Substitutions in an antibody Fv designed against a tRNA-binding domain

The starting design was an antibody Fv that sat with both chains against the tRNA-binding domain of the Rickettsia bellii phenylalanine--tRNA ligase beta subunit. All structures and outcomes were computed, and none was tested by experiment. Numbering is sequential along each chain.

Target: AADLQKFEVAYIVSTKPHPSADKLKICEVETKNGNLQIVCGASNARAGIKVVLANIGVEIPNGKFKIKESNIRGEKSCGMLCSEEELFLASESEGIIELPEDAVVGEPFT

Starting design: VH: QVQLVQSGAEVKKPGASVKVSCKAFGYTFTEHILHWVRQAPGQGLEWVGWIDPEDGDTNYAQKFQGRVTMTRDTSISTAYMELSRLRSDDTAVYYCARIYGSYEFLLIWGQGTMVTVSS VL: DIQMTQSPSSVSASVGDRVTIACRASESINGSVNWYQQRPGKAPQLLIYAGYALLSGVPSRFSGSGSGTDFTLTINSLQPEDFATYYCQQDFSDHLTFGGGTKLEIK

Predicted starting complex, target first:
């Protein structure tokens, strides 16, 4: 089972289309340590939702890899916004996790 | 757990078409782009294209434009690659492979489908 | 399309050797290089993404480096299980391309 306390509650401040990839969005994400740029391919990624963030160094259970800073189609990405499927919370899921409005940005995901 | 299972080997004559299937298990089929990659015997990997199962959008390598068609049937979580007007140099193992999230590295690969084109 | 030129095409080495494989992109790709290992009769397996990042379970004797157009995969202290074919692949553009491969053979 995944150690969910390694994942952070975060907030999407804004999104914009990726300039060179029609299926991707560039998200400005508020975290406990300031805002990060994260490239996301989920259709439900949008401003105003609270999400589950895998920071750099966090291992993704379903994919069995650690998040590293990378460039995705020429745009820097400093984390990953997780789905239930990726965290073994469901066998299938649609898009990234949307947390309740009372979730506290910057706290561990529980 | 997450797995891509491809249809069996095919033997075709030049000029025919082949349709290879790739069935997805253990994940939401419509949430992830699938790529097709081929490998001729003793040769390297060659990208054929991708399909987005959500809306059926496709992108093909220039070499295959006009001869390849990628489709999917979301009701059975299955993607298809059809290659027409086959020639002997289309003989290859054809793989489907899935990206992970917004990354375009190919983490999950099918077992491959050998397509042999001979007279 | 972005061309990926991989060298050498083959290398013969002994267990314990250090092997370096090069991959050159026809244009700058901001470190958007992935490295795969392929054993005979098997599908490729991802080793490294983003030019340097090892997947979980990949031994630390593997490393990736490079920038701009020039990238390398290094295997320190080669082991018997490392004899396979290796491919670089760029994912900077919509059209993925692979290097020609490097076959690593036991001497």
């Amino acid at each position: 089972a995944a150690d969910l306390q390694k994942f952070e509650v975060a907030y999407i401040v804004s999104t914009k289309p990726h300039p060179s990839a029609d299926k991707l969005k560039i998200c400005e994400v508020e975290t406990k340590n300031g805002n990060l740029q994260i490239v996301c391919g989920a259709s439900n990624a949008r401003a105003g939702i609270k999400v589950v963030l895998a920071n750099i160094g966090v291992e993704i259970p379903n994919g069995k890899f650690k998040i590293k800073e990378s460039n995705i189609r020429g745009e820097k990405s400093c984390g990953m916004l997780c789905s239930e499927e990726e965290l073994f919370l469901a066998s299938e899921s649609e898009g990234i996790i949307e947390l309740p409005e009372d979730a506290v940005v910057g706290e561990p995901f529980t | 757990q997450v797995q891509l299972v491809q249809s069996g080997a095919e033997v075709k004559k030049p000029g025919a078409s082949v349709k290879v299937s790739c069935k997805a298990f253990g994940y939401t089929f419509t949430e992830h782009i699938l790529h097709w990659v081929r490998q001729a015997p003793g040769q390297g990997l060659e990208w054929v294209g991708w399909i987005d199962p959500e809306d059926g959008d496709t992108n093909y390598a220039q070499k295959f434009q006009g001869r390849v068609t990628m489709t999917r049937d979301t009701s059975i979580s299955t993607a298809y690659m059809e290659l027409s007007r086959l020639r002997s140099d289309d003989t290859a193992v054809y793989y489907c492979a899935r990206i992970y999230g917004s990354y375009e590295f190919l983490l999950i690969w099918g077992q491959g489908t050998m397509v042999t084109v001979s007279s | 399309d972005i061309q990926m030129t991989q060298s050498p095409s083959s290398v013969s080495a002994s267990v314990g050797d250090r092997v370096t494989i090069a991959c050159r992109a026809s244009e700058s790709i901001n470190g958007s290089v992935n490295w795969y290992q392929q054993r005979p009769g098997k599908a490729p397996q991802l080793l490294i993404y983003a030019g340097y990042a090892l997947l979980s379970g990949v031994p630390s004797r593997f490393s990736g480096s490079g920038s701009g157009t020039d990238f390398t995969l290094t295997i320190n202290s080669l082991q018997p299980e490392d004899f396979a074919t290796y491919y670089c692949q760029q994912d900077f553009s919509d059209h993925l391309t692979f290097g020609g491969g490097t076959k690593l053979e036991i001497k």

At the centre, heavy-chain Y100, Y103 and F105 of CDR-H3 covered a hydrophobic patch formed by target I60, F65, I72 and M80. Heavy-chain D52, D55 and D57 surrounded target K23, while the light chain lay along the target from K64 to G74.

Step 1 combined heavy-chain Y100F with light-chain N30L, G31D and F92L. It came out slightly ahead in the prediction and became the incumbent, the base for further substitutions. F100 kept the tyrosine's packing without its hydroxyl and added target N62. In CDR-L1, L30 lost a backbone hydrogen bond to target N71, but D31 made a new hydrogen bond to that residue. In CDR-L3, L92 contacted target R73 instead of G74. No single substitution could be credited.

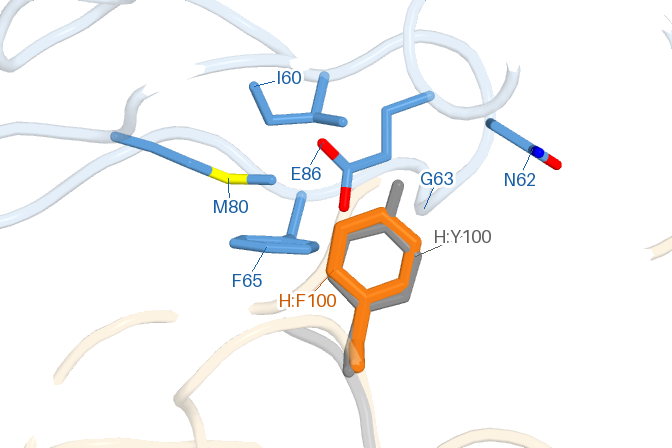
Heavy-chain Y100F beside target I60, F65, M80 and E86, with the old side chain gray, the new one orange and target residues blue. Only one of the repeated predictions is pictured each time, with dashes for its possible hydrogen bonds; only those that persist from model to model count as bonds in the text.

Step 2, heavy-chain D57Q in CDR-H2, had a neutral predicted effect and was not kept. A hydrogen bond replaced the salt bridge to target K23. The two remaining aspartates may have been enough to balance the lysine's charge.

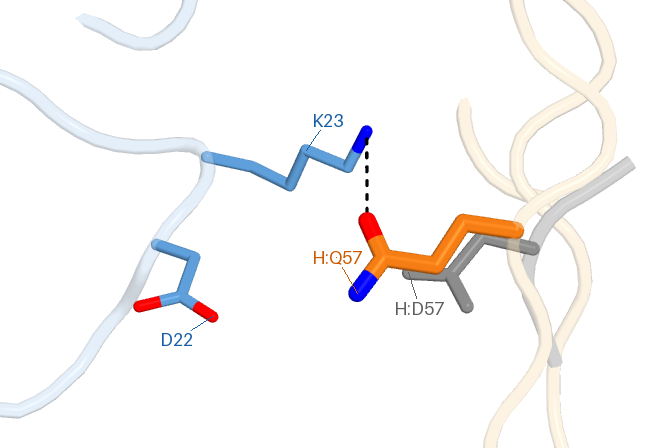
Heavy-chain D57Q beside target D22 and K23.

Step 3 introduced heavy-chain G101R and Y103F with light-chain A53G. The predicted effect was slightly positive, and all three were carried forward. Where glycine had only grazed target E86, R101 formed a salt bridge, also hydrogen-bonding to target S83 and packing against G41 and A42. F103 stayed on target F65 and I72, while G53 largely lost contact with K68. The charge pair was a plausible contributor but was not tested alone.

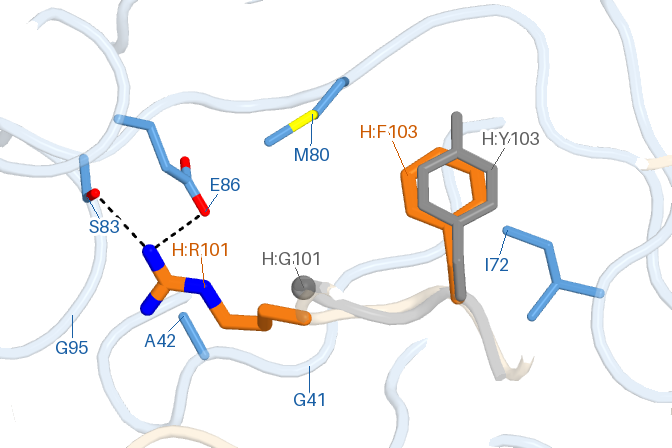
Heavy-chain G101R and Y103F among target G41, A42, I72, M80, S83 and E86.

Step 4 made the light-chain reversions L30N, D31G and L92F. It came out behind in the prediction and was dropped. N30 regained hydrogen bonding to target N71 and F92 returned to G74. However, G31 lost both the aspartate's bond to N71 and a salt bridge it had by then formed with target K68, which may explain the decline.

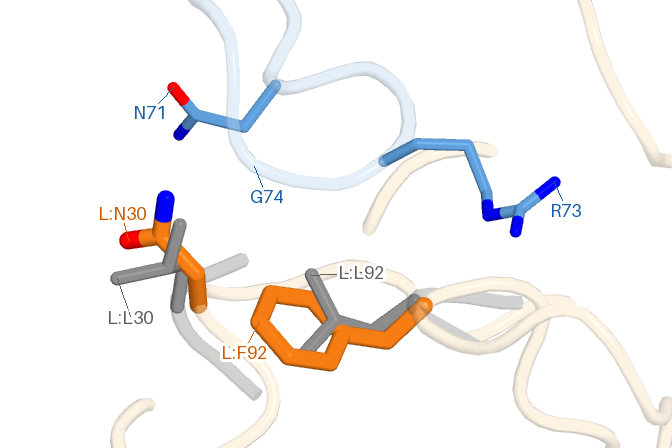
Light-chain L30N and L92F near target N71, R73 and G74.

Step 5, heavy-chain E104W with light-chain Y49E and S93E, was expected to give a weaker binder, so the incumbent stood. The framework residue Y49 had rested against target F65 and K68 and hydrogen-bonded to the backbone of K66 and K68. Glutamate scarcely reached them, and light-chain D31 also lost its salt bridge and hydrogen bond. W104 still packed against target R73 and E93 remained marginal, making the missing tyrosine the likeliest cause.

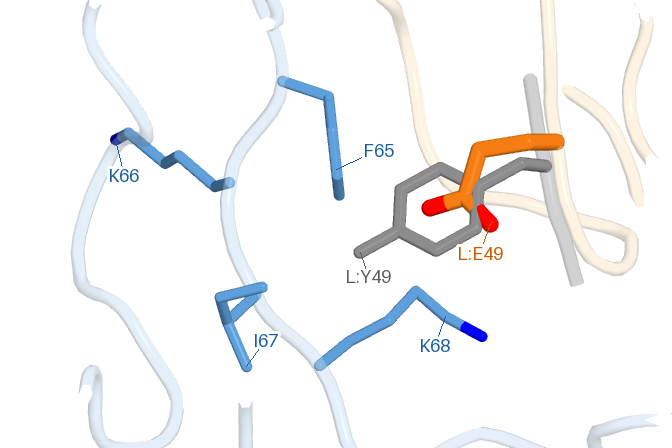
Light-chain Y49E beside target F65, K66, I67 and K68.

Step 6 made one substitution, light-chain Y52D in CDR-L2, which came out ahead in the prediction and was retained. Packing against target K68 gave way to a salt bridge. The lysine, already paired with light-chain D31, appeared better served by a second carboxylate than by an aromatic ring at this position.

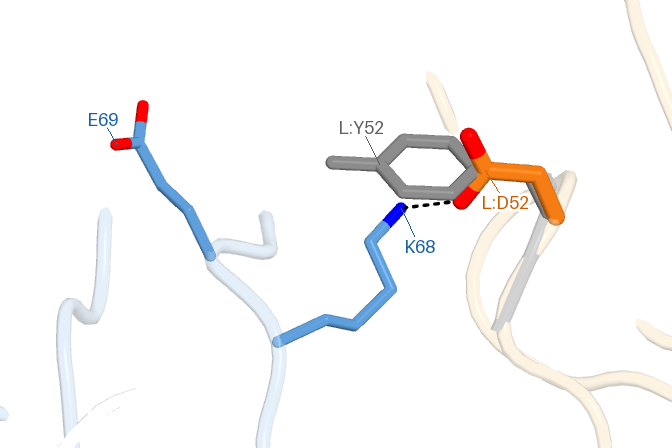
Light-chain Y52D beside target K68 and E69.

Step 7, light-chain S93T, left the prediction about level and was not adopted. Serine and threonine both only brushed target R73, and a hydrogen bond gained between heavy-chain H32 and target E85 brought no evident benefit.

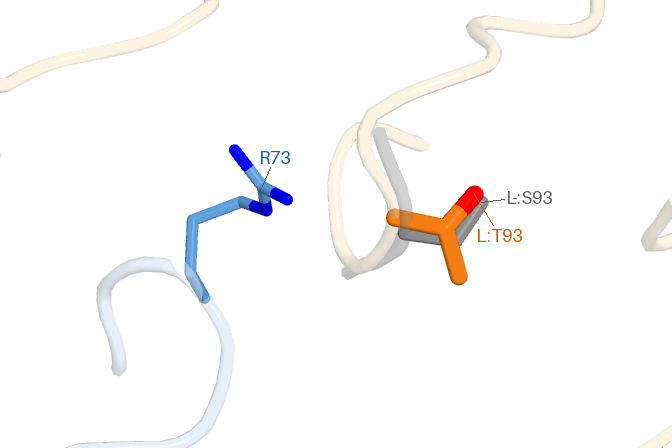
Light-chain S93T near target R73.

Step 8 combined heavy-chain R101I with light-chain Y49D and L92E. The predicted effect was strongly negative, and the set was discarded. The Fv could not be placed reliably, so its new contacts were unknown. The substitutions removed both a salt-bridge partner of target E86 and the tyrosine replaced in step 5, but their shares in the decline could not be separated.

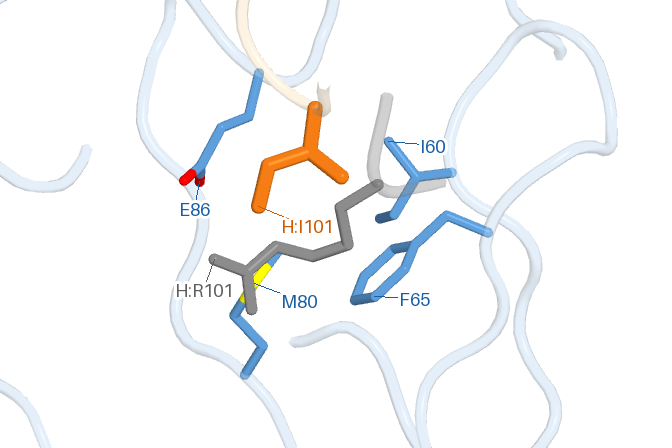
Heavy-chain R101I with target I60, F65, M80 and E86, the old binder superposed on the new pose.

Step 9, heavy-chain R101G with light-chain L55M and L92F, came out about even in the prediction, leaving the incumbent in place. M55 kept the packing on target F65, and F92 kept a backbone hydrogen bond to R73. The arginine's contacts disappeared, but heavy-chain S102 switched its hydrogen bond from target G41 to V39 and heavy-chain H32 bonded to target E85, possibly compensating.

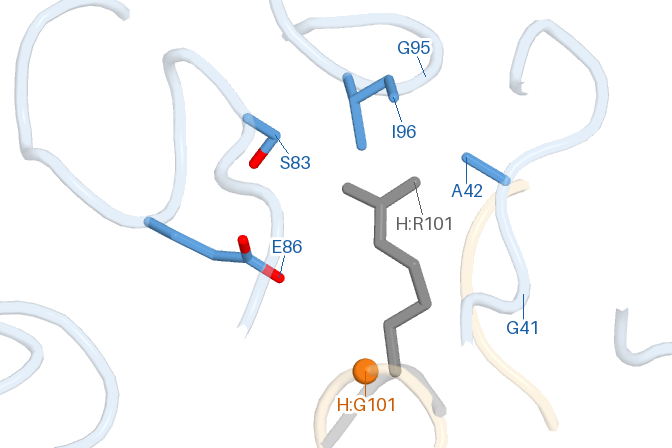
Heavy-chain R101G among target G41, A42, S83, E86 and G95.

Step 10 joined heavy-chain R101G to light-chain L30D, D91N and L92F. Predicted binding hardly changed, and nothing was carried forward. D30 kept contact with target N71 but lost G74, which F92 now covered, while N91 stayed at the fringe of R73. The heavy-chain contacts rearranged as in step 9, again suggesting that the arginine was dispensable.

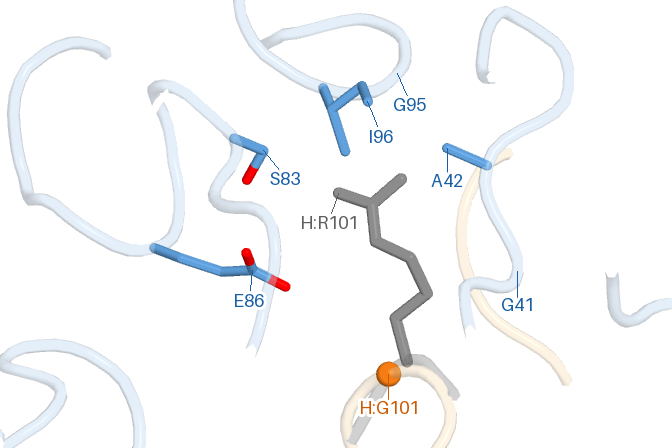
Heavy-chain R101G with target G41, A42, E86 and I96.

Step 11 comprised light-chain L55M, S93T and H95P. This design was expected to be a stronger binder and became the incumbent. M55 lay on target F65 as leucine had, T93 remained peripheral, and neither histidine nor proline at position 95 made steady contact. Elsewhere, heavy-chain I33 gained packing on target K23, while some packing on G63 and R73 was lost. The contacts did not explain the gain. Proline may have stiffened CDR-L3, but it was not tested separately.

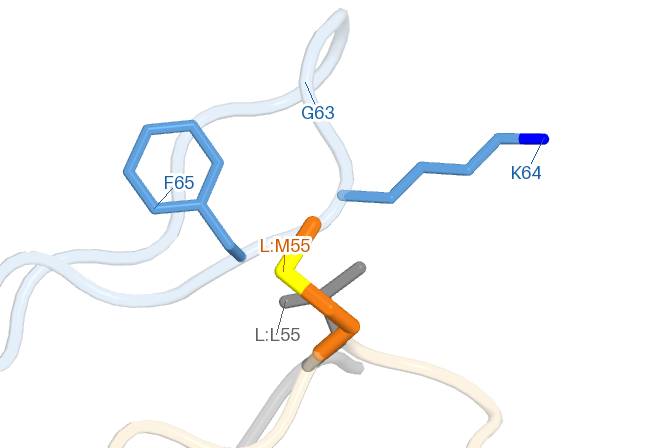
Light-chain L55M beside target G63, K64 and F65.

Step 12, heavy-chain T28Q, E31R and F105M, fell slightly behind in the prediction and was not kept. In CDR-H1, Q28 hydrogen-bonded to target E94 and R31 formed a salt bridge with it, but hydrogen bonds to target E85 and G95 were lost. M105 still touched target F65. The added charge pair apparently did not outweigh the other changes, which included the loss of an aromatic ring.

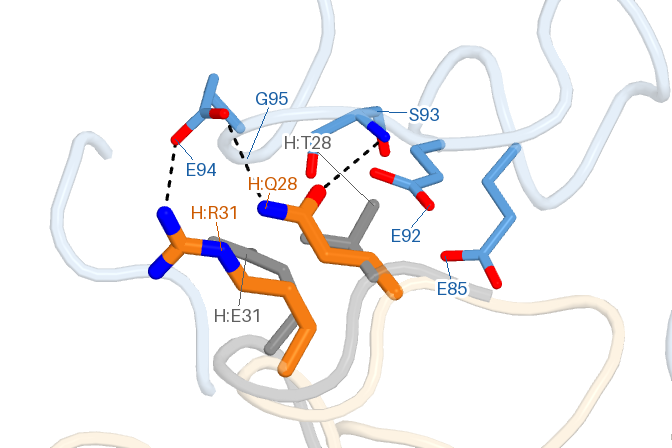
Heavy-chain T28Q and E31R near target E85, E92, S93, E94 and G95.

Step 13 combined heavy-chain R101G with light-chain L30D and D91N. Its predicted effect was slightly negative, and the incumbent remained. The salt bridge to target E86 disappeared, D30 traded packing on target G74 for a hydrogen bond to N71, and N91 stayed marginal. Unlike step 10, this design had no light-chain F92 to cover G74, although the incumbent also differed.

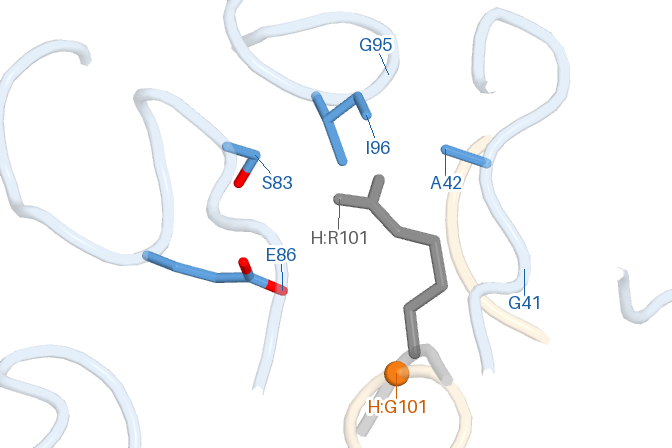
Heavy-chain R101G near target A42, S83, E86 and G95.

Step 14 restored starting residues through heavy-chain R101G and F103Y and light-chain G53A and L92F. It came out roughly level in the prediction and was not adopted. The arginine's contacts were lost and Y103 lacked the packing on target I67, while A53 regained target K68 and F92 moved from R73 to G74. These changes may have been individually small or may have cancelled.

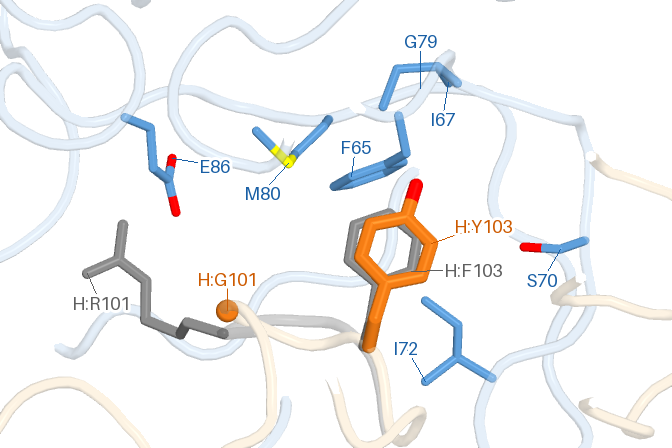
Heavy-chain F103Y and R101G among target F65, I67, I72, M80 and E86.

Step 15, heavy-chain R101G with light-chain L30N, D31G and T93S, was expected to yield a weaker binder and was dropped. N30 recovered a backbone hydrogen bond to target N71 but left G74, and G31 lost the bonds to K68 and N71. Because R101G had cost little in other combinations and the exchange at position 93 had been neutral, the CDR-L1 pair shared with step 4 was the probable cause.

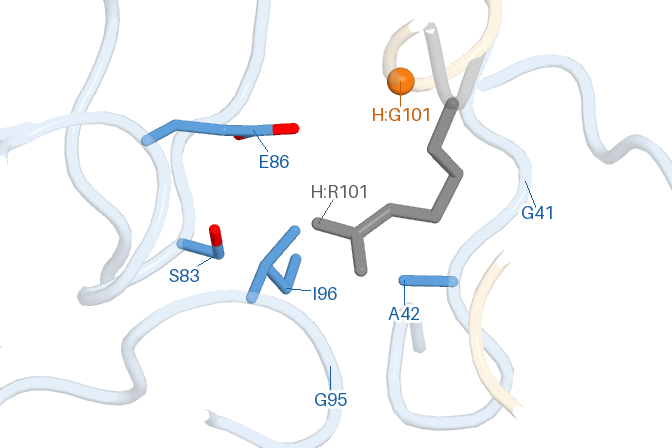
Heavy-chain R101G beside target G41, S83, E86 and I96.

The best design overall was that of step 11, which came out far ahead of the start in the prediction, with a confidently modelled interface. It carried heavy-chain Y100F, G101R and Y103F and light-chain N30L, G31D, Y52D, A53G, L55M, F92L, S93T and H95P.

Final design: VH: QVQLVQSGAEVKKPGASVKVSCKAFGYTFTEHILHWVRQAPGQGLEWVGWIDPEDGDTNYAQKFQGRVTMTRDTSISTAYMELSRLRSDDTAVYYCARIFRSFEFLLIWGQGTMVTVSS VL: DIQMTQSPSSVSASVGDRVTIACRASESILDSVNWYQQRPGKAPQLLIYAGDGLMSGVPSRFSGSGSGTDFTLTINSLQPEDFATYYCQQDLTDPLTFGGGTKLEIK

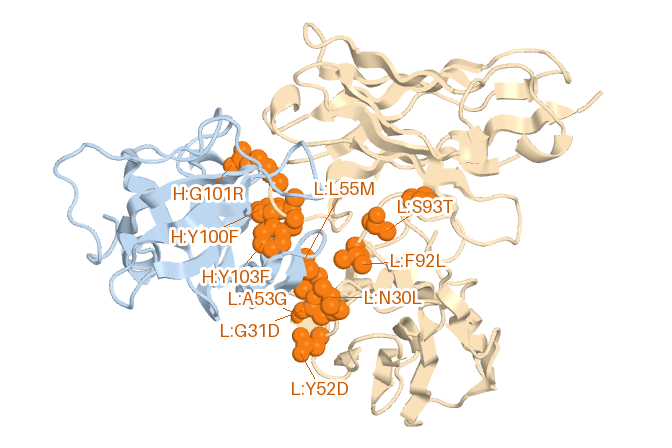
The final complex, with the target pale blue, the binder pale orange and side chains that differ from the start as orange spheres.

Against this target, the predictions favored a hydrophobic centre bordered by acidic side chains. Aromatic residues at heavy-chain 100, 103 and 105 and a nonpolar residue at light-chain 55 covered the patch around target F65. Carboxylates met target K68 from light-chain 31 and 52, target K23 from heavy-chain 52, 55 and 57, and target R73 from heavy-chain 104 and light-chain 94. Light-chain D52 was the only gain isolated by a single substitution. Heavy-chain 57 tolerated glutamine, and heavy-chain 101 accepted arginine or, in several combinations, glycine. The predictions disfavored designs that replaced light-chain Y49 with an acid or returned light-chain L30 and D31 together to asparagine and glycine.